# Mutational analysis of a minibinder against a DUF3906 family protein

The target was a DUF3906 family protein from Bacillota, and the sequence used may represent a single domain of it.

Target sequence: MGRESTMKPDYRILAYITREKERVLTSNCLTLFADSEESCKEMTVDIAKAMKADVVQLTNGDYMILRV

The binding site combined an exposed β-strand edge, the face of a neighbouring helix and the loop leading into the strand. It was engaged by a minibinder of 86 residues.

Starting binder sequence: GKKSKYPYEYKLKINTENYEIEVELKAKEEGKPYAEEIIELAKEIAESNSRSEIIRILVKLLIIQEEALEKGLIDYKNFKIILKKN

Predicted structure:
């Protein structure tokens, strides 16, 4: 599938999970804050499993839940 | 505006000891039931006493959100949930 040639992908960001309250620059999806890495990771895993969605951890430690 | 793609607007702002929730979304006519349910589920999160309850409600909300967004029935300006400390 040659989807990488478009800048408007078919996947969706379902949620963004972060330990930094001010890290949300735009919010066209759920942004969830929890105050520990353990809480962020556990919530991300639980939500993604229930949604049967993919998880990406960014280099800054934040998580995204994606539907591909 | 007088010719908006999404003429129905919904706002929620809850700030308690345990939670801060902000939702700003807009909907087309057919998206009103989805937007209304999303707002009600966000209110339920604010009344929640446990992480497992919050996750269960969030999953319901995200399922509704995904359908509404896929059908182009709603659009978010802001959706933020802060779990302050527990």
């Amino acid at each position: 599938m040659g989807r990488e040639s478009t800048m408007k992908p078919d996947y969706r960001i379902l949620a963004y999970i972060t330990r930094e309250k001010e890290r949300v620059l735009t919010s066209n999806c759920l942004t969830l804050f929890a105050d520990s890495e353990e809480s962020c990771k556990e919530m991300t895993v639980d939500i993604a499993k229930a949604m049967k969605a993919d998880v990406v951890q960014l280099t800054n430690g934040d998580y995204m839940i994606l539907r591909v | 505006g007088k010719k908006s793609k999404y003429p129905y607007e919904y706002k929620l702002k809850i700030n308690t000891e345990n939670y801060e929730i902000e939702v700003e979304l807009k909907a087309k006519e057919e998206g009103k039931p989805y937007a209304e349910e999303i707002i009600e589920l966000a209110k339920e999160i604010a009344e929640s006493n446990s992480r497992s309850e919050i996750i269960r409600i969030l999953v319901k909300l995200l399922i509704i959100q995904e359908e509404a967004l896929e059908k182009g029935l709603i659009d978010y300006k802001n959706f933020k949930i802060i779990l302050k400390k527990n």

In the starting model, the binder's third strand paired with the backbone of target Thr31 and Phe33. Its second helix lay across target Leu30, Met43, Ala50 and Met51, a hydrophobic surface flanked by Glu42 and Asp46 at one end and Arg67 at the other. All structures and effects on binding described here were computed, not measured. Each mutant was compared with the reference, the best design at that point, which was initially the starting binder.

## L58Y

The L58Y mutation brought a large predicted loss. Binder Leu58, on the second helix, had made glancing contact with target Leu30, Leu32, Met43 and Ile47, whereas the mutant could not be placed reliably on the target. Tyrosine was probably too bulky and polar for this hydrophobic space between strand and helix.

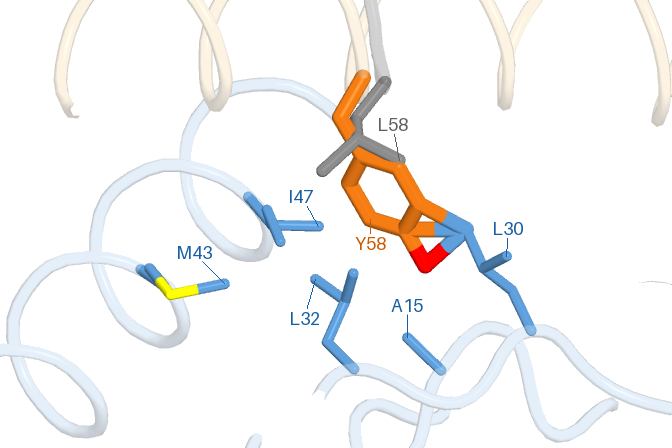
Binder mutation L58Y near target Leu30, Leu32, Met43 and Ile47, with the old side chain in gray, the new one in orange and target residues in blue. These views use one predicted model apiece and draw its polar contacts as dashes; the text follows the consensus of the predictions, so the two can differ.

## L83R

The L83R mutant ranked worse than the reference. On the binder's pairing strand, Leu83 had rested against target Leu32 and Met43 while its backbone hydrogen-bonded to Phe33. Arginine yielded no dependable binding geometry, plausibly because burying a charge among nonpolar side chains is costly.

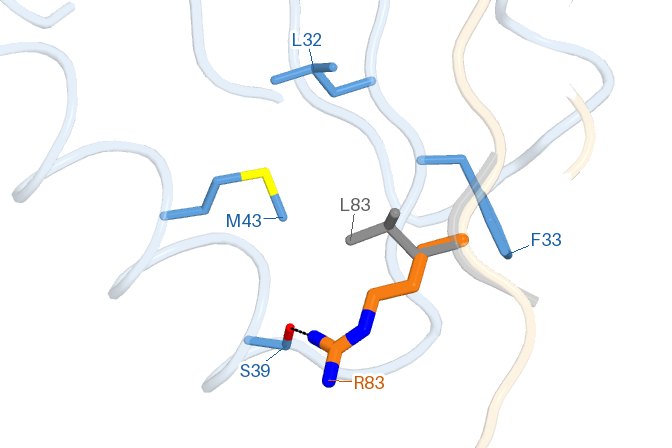
Binder mutation L83R beside target Leu32, Phe33, Ser39 and Met43.

## R51Y

With R51Y, the modelled interface improved. Arg51, on the binder's second helix, had formed a salt bridge with target Glu42 and leaned on Met43. Tyrosine gave up the salt bridge, but lay against target Met43 and Asp46 and hydrogen-bonded to Asp46 and the Glu42 backbone. A ring ending in a hydroxyl appeared to suit this partly nonpolar, partly acidic surface. Elsewhere, target Leu32 exchanged its contact with binder Leu83 for one with Leu58. The mutant became the reference.

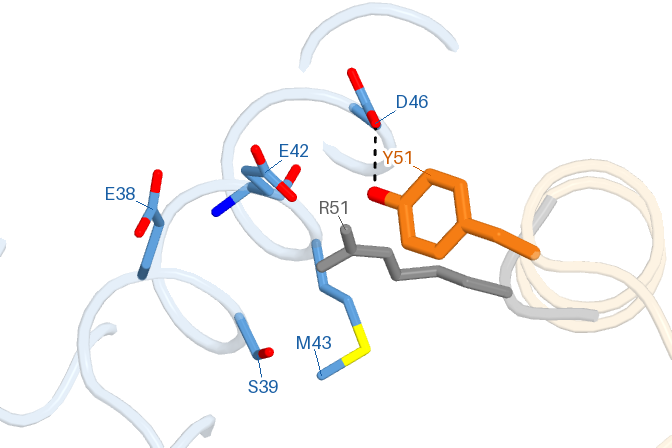
Binder mutation R51Y with target Glu42, Met43 and Asp46.

## Y51F

By the model, Y51F made the design much less likely to bind. Phenylalanine still touched target Glu42 and Met43, but the hydrogen bonds to Glu42 and Asp46 disappeared, as did more distant contacts with target Ala15 and Asn28. Since the two side chains differ only by a hydroxyl, the benefit of tyrosine probably depended on that group.

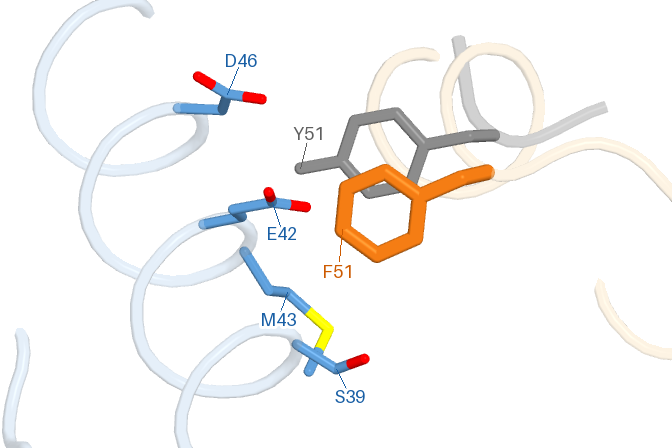
Binder mutation Y51F facing target Ser39, Glu42, Met43 and Asp46.

## Q65F

The Q65F mutation was expected to hurt binding severely. Gln65, on the binder's second helix, had hydrogen-bonded to the backbone of target Leu14. The phenyl ring could not replace this bond and found no lasting partner, while contacts around target Asn28 rearranged. The position seemed to call for a polar group able to satisfy the target's main chain.

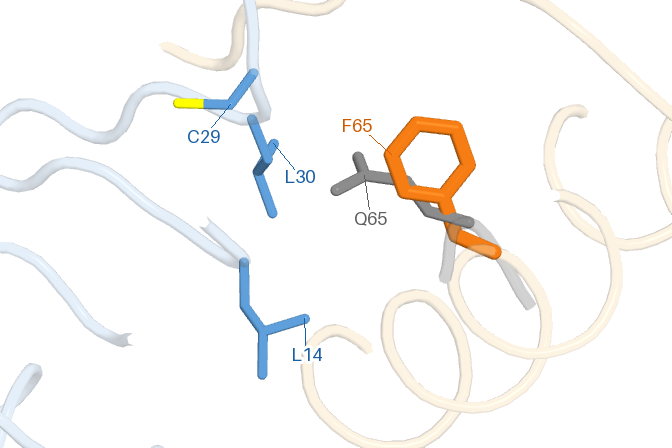
Binder mutation Q65F near target Leu14, Cys29 and Leu30.

## L69Y

L69Y left the ranking essentially unchanged. Binder Leu69, further along the same helix, had touched target Asn28. Tyrosine kept that contact and reached target Arg12, which also formed a salt bridge with binder Glu66, but binder Val59 lost contact with target Ile47. The added contacts brought no net advantage, and leucine was retained.

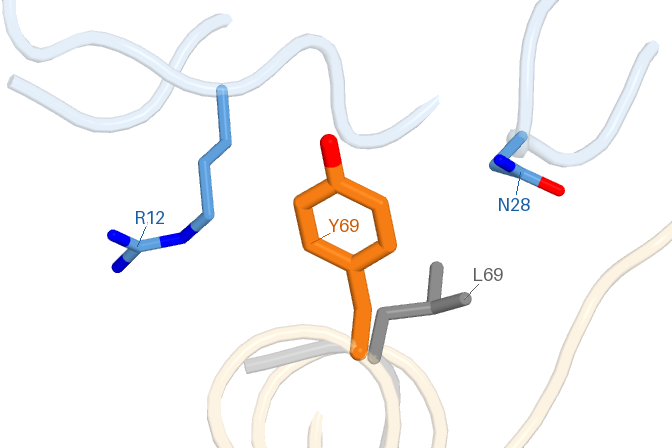
Binder mutation L69Y beside target Arg12 and Asn28.

## Y51R/K80N

The double mutant Y51R/K80N showed a predicted loss. Binder Arg51 recovered its salt bridge with target Glu42 at the expense of the tyrosine's hydrogen bonds and packing. On the binder strand, Lys80 had lain against target Phe33, whereas Asn80 met target Val24. The result agreed with the earlier preference for tyrosine over arginine, although the share due to K80N could not be separated.

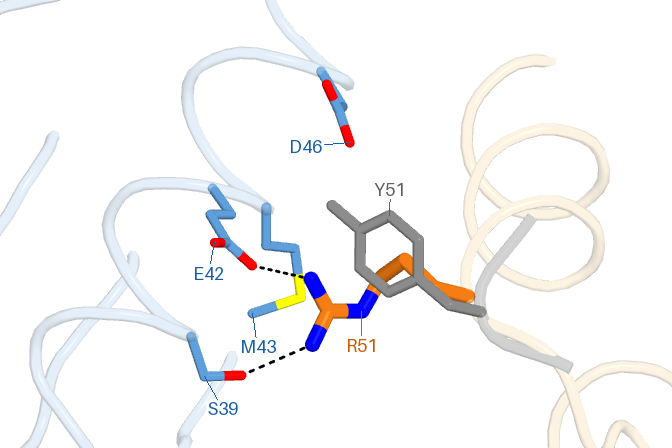
Binder mutation Y51R with target Ser39, Glu42, Met43 and Asp46.

## Y76L

A predicted gain followed from Y76L. At this position on the binder's third strand, both residues contacted target Asn28 and Cys29 and made a backbone hydrogen bond to Asn28, so the local contacts did not explain the difference. The smaller leucine may have let the binder settle more closely, since binder Leu58 now reached target Ile47 and binder Gln65 reached target Cys29. Y76L joined R51Y in the reference.

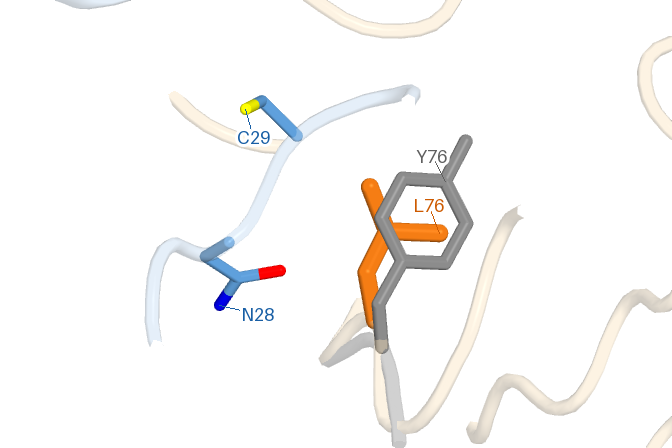
Binder mutation Y76L next to target Asn28 and Cys29.

## E66R

The modelled interface deteriorated sharply with E66R. Glu66, on the binder's second helix, had touched target Leu14 and formed salt bridges with target Arg12 and Arg67. Arginine preserved the Leu14 contact but brought its positive charge up against Arg67. Replacing attraction with repulsion was the likely cause, and some contacts with target Asn28 were also lost.

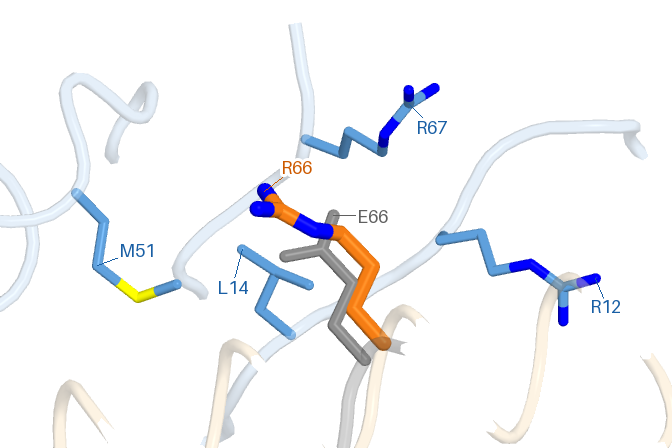
Binder mutation E66R among target Arg12, Leu14, Met51 and Arg67.

## I54M/I63K

Together, I54M/I63K were expected to help binding. Both lay on the binder's second helix. Ile54 had no persistent partner, and Met54 only grazed target Met43. Binder Ile63 had scarcely reached target Met51, whereas Lys63 rested on it, presumably through the long aliphatic part of its side chain. Binder Leu58, Asn78 and Lys80 gained contacts with target Leu30, Thr26 and Val24, respectively, while binder Ile55 drew away from target Met43 and Asp46. Neither mutation could be credited alone, and both were carried into the reference.

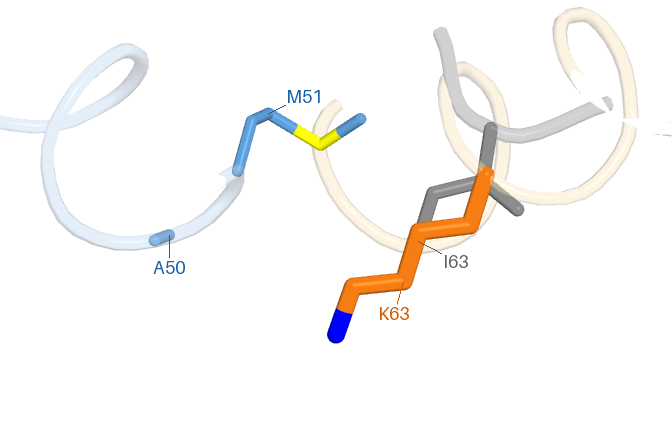
Binder mutation I63K beside target Ala50 and Met51.

## V59M

The V59M mutant was less likely to bind, according to the model. Valine and methionine at this binder helix position both sat against target Ala50, and the contacts offered no explanation. A long, flexible side chain may simply have been harder to accommodate where a compact one already reached the target.

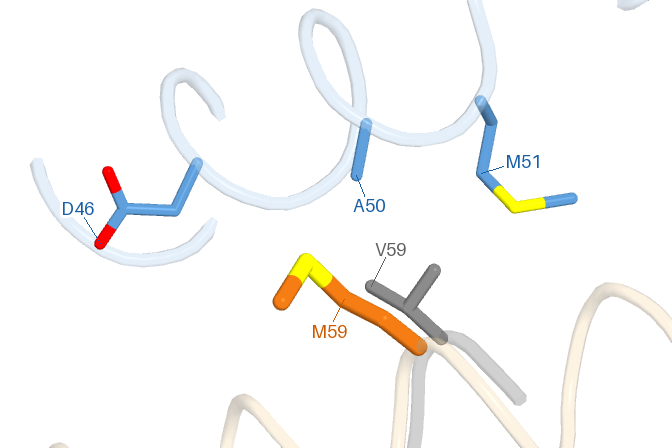
Binder mutation V59M facing target Asp46, Ala50 and Met51.

## E66S/K80Q

The E66S/K80Q mutant ranked far worse. Binder Ser66 lacked the salt bridge to target Arg67 and only brushed that residue and Leu14. Binder Lys80 had by now extended along target Val24, Leu25 and Thr26, hydrogen-bonding to Thr26, whereas Gln80 made only marginal contact with target Thr31. Separate parts of the interface were thus thinned at once, and either mutation or both could have been responsible.

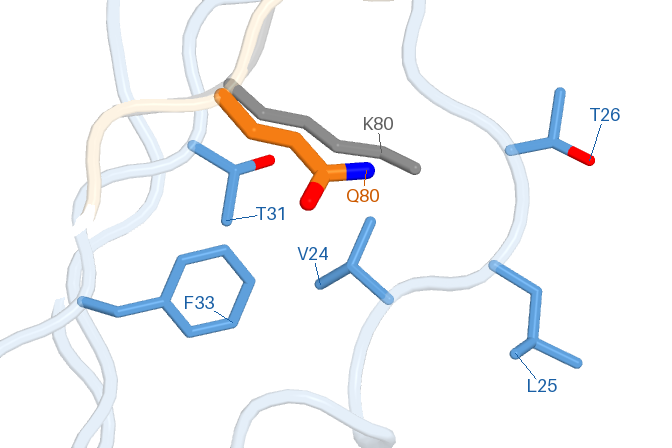
Binder mutation K80Q with target Val24, Leu25, Thr26, Thr31 and Phe33.

## L76Y

The reversion L76Y produced a predicted loss. Binder Leu76 had contacted target Asn28 and Cys29, but tyrosine retained only Asn28. Binder Lys80 also parted from target Leu25 and Thr26, and binder Leu62 from target Leu30. Leucine was therefore preferred in both backgrounds examined, perhaps because the larger ring disturbed the seating of the binder against the loop.

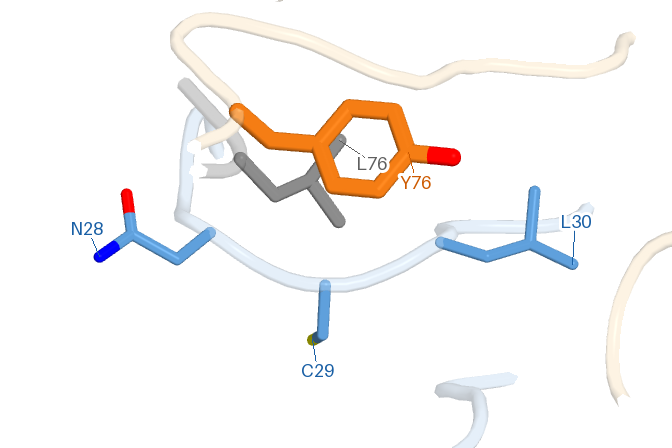
Binder mutation L76Y near target Asn28, Cys29 and Leu30.

## E66V

Predicted binding was about the same with E66V. Binder Val66 lay against target Arg67, without the glutamate's salt bridge or its contact with target Leu14. The salt bridge thus appeared dispensable when nonpolar packing took its place, suggesting that E66R had suffered from the added positive charge or bulk more than from the missing carboxylate. The reference kept glutamate.

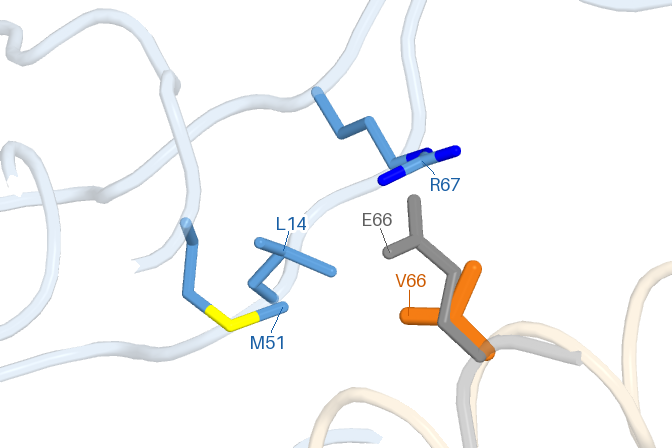
Binder mutation E66V beside target Leu14, Met51 and Arg67.

## Y51T/K85R

The Y51T/K85R mutant ranked level with the reference and was not adopted. Binder Thr51 kept contact with target Met43 but none of the tyrosine's hydrogen bonds. In a binder loop, Arg85 touched target Asp35 more lightly than lysine had. Binder Ile55 regained target Met43, while binder Leu58 lost target Ile47. These contacts did not readily explain why threonine was tolerated when phenylalanine was not. A small polar residue may have suited the acidic surroundings better than a bare ring, or K85R may have compensated.

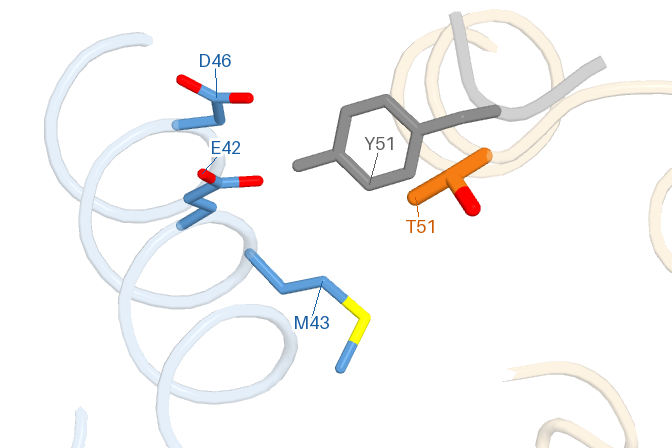
Binder mutation Y51T facing target Glu42, Met43 and Asp46.

## L58M/V59I

L58M/V59I was expected neither to help nor to hurt. Binder Met58 contacted target Leu30, Leu32 and Ile47 as leucine had, and binder Ile59 replaced valine against target Ala50. Both mutations preserved nonpolar character, and isoleucine kept the β-branching that methionine had lacked at position 59, which may account for the tolerance. The reference was unchanged.

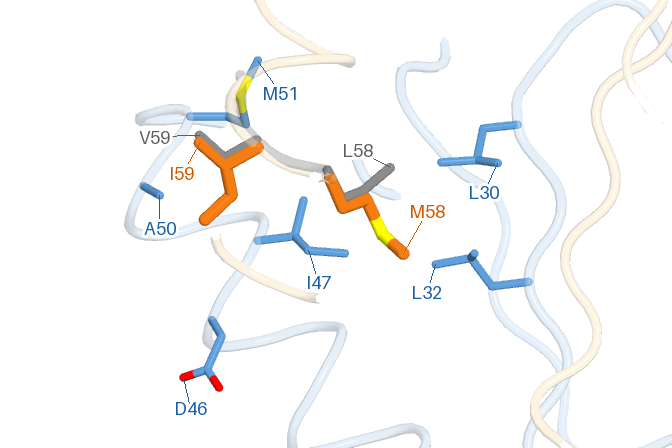
Binder mutations L58M/V59I with target Leu30, Leu32, Ile47 and Ala50.

## R51Y/I54M/I63K/Y76L and the preferences of the target

The best design overall carried R51Y/I54M/I63K/Y76L. It ranked far better than the starting binder, and its interface was predicted with confidence.

Final binder sequence: GKKSKYPYEYKLKINTENYEIEVELKAKEEGKPYAEEIIELAKEIAESNSYSEMIRILVKLLKIQEEALEKGLIDLKNFKIILKKN

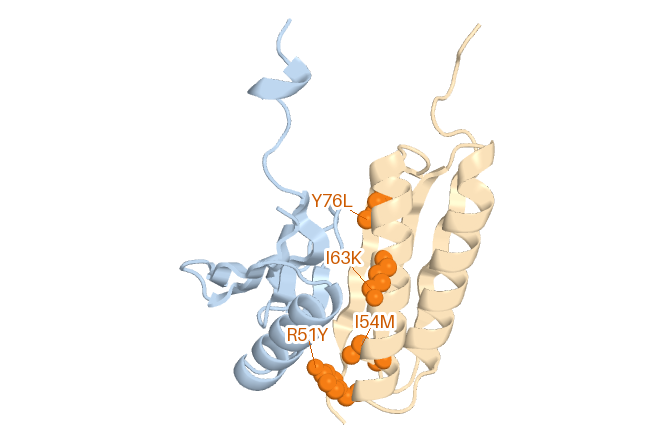
The final complex, with the target in pale blue, the binder in pale orange and the side chains that differ from the start as orange spheres.

The predictions favored a binder that extended the target's sheet, pairing its Phe79, Ile81 and Leu83 with the backbone of target Thr31 and Phe33, and covered the adjacent hydrophobic surface with a helix. On that helix, they favored leucine or methionine at position 58 and a compact β-branched residue at 59, with Ile55 and Leu62 completing the nonpolar face. Met54 and Lys63 were beneficial as a pair.

Around this core, the model preferred binder Tyr51 for hydrogen bonding to target Glu42 and Asp46, although threonine was tolerated alongside K85R. It also favored binder Gln65 near the target backbone and leucine over tyrosine at 76 against the target loop. Binder Lys80 lay along the same loop, but its contribution was never isolated. Opposite target Arg67, either glutamate or valine served at position 66.

The binder changes that the predictions disfavored were arginine at 51, 66 or 83, tyrosine at 58, methionine at 59, the E66S/K80Q combination, and phenylalanine in place of the hydrogen-bonding side chains at 51 and 65.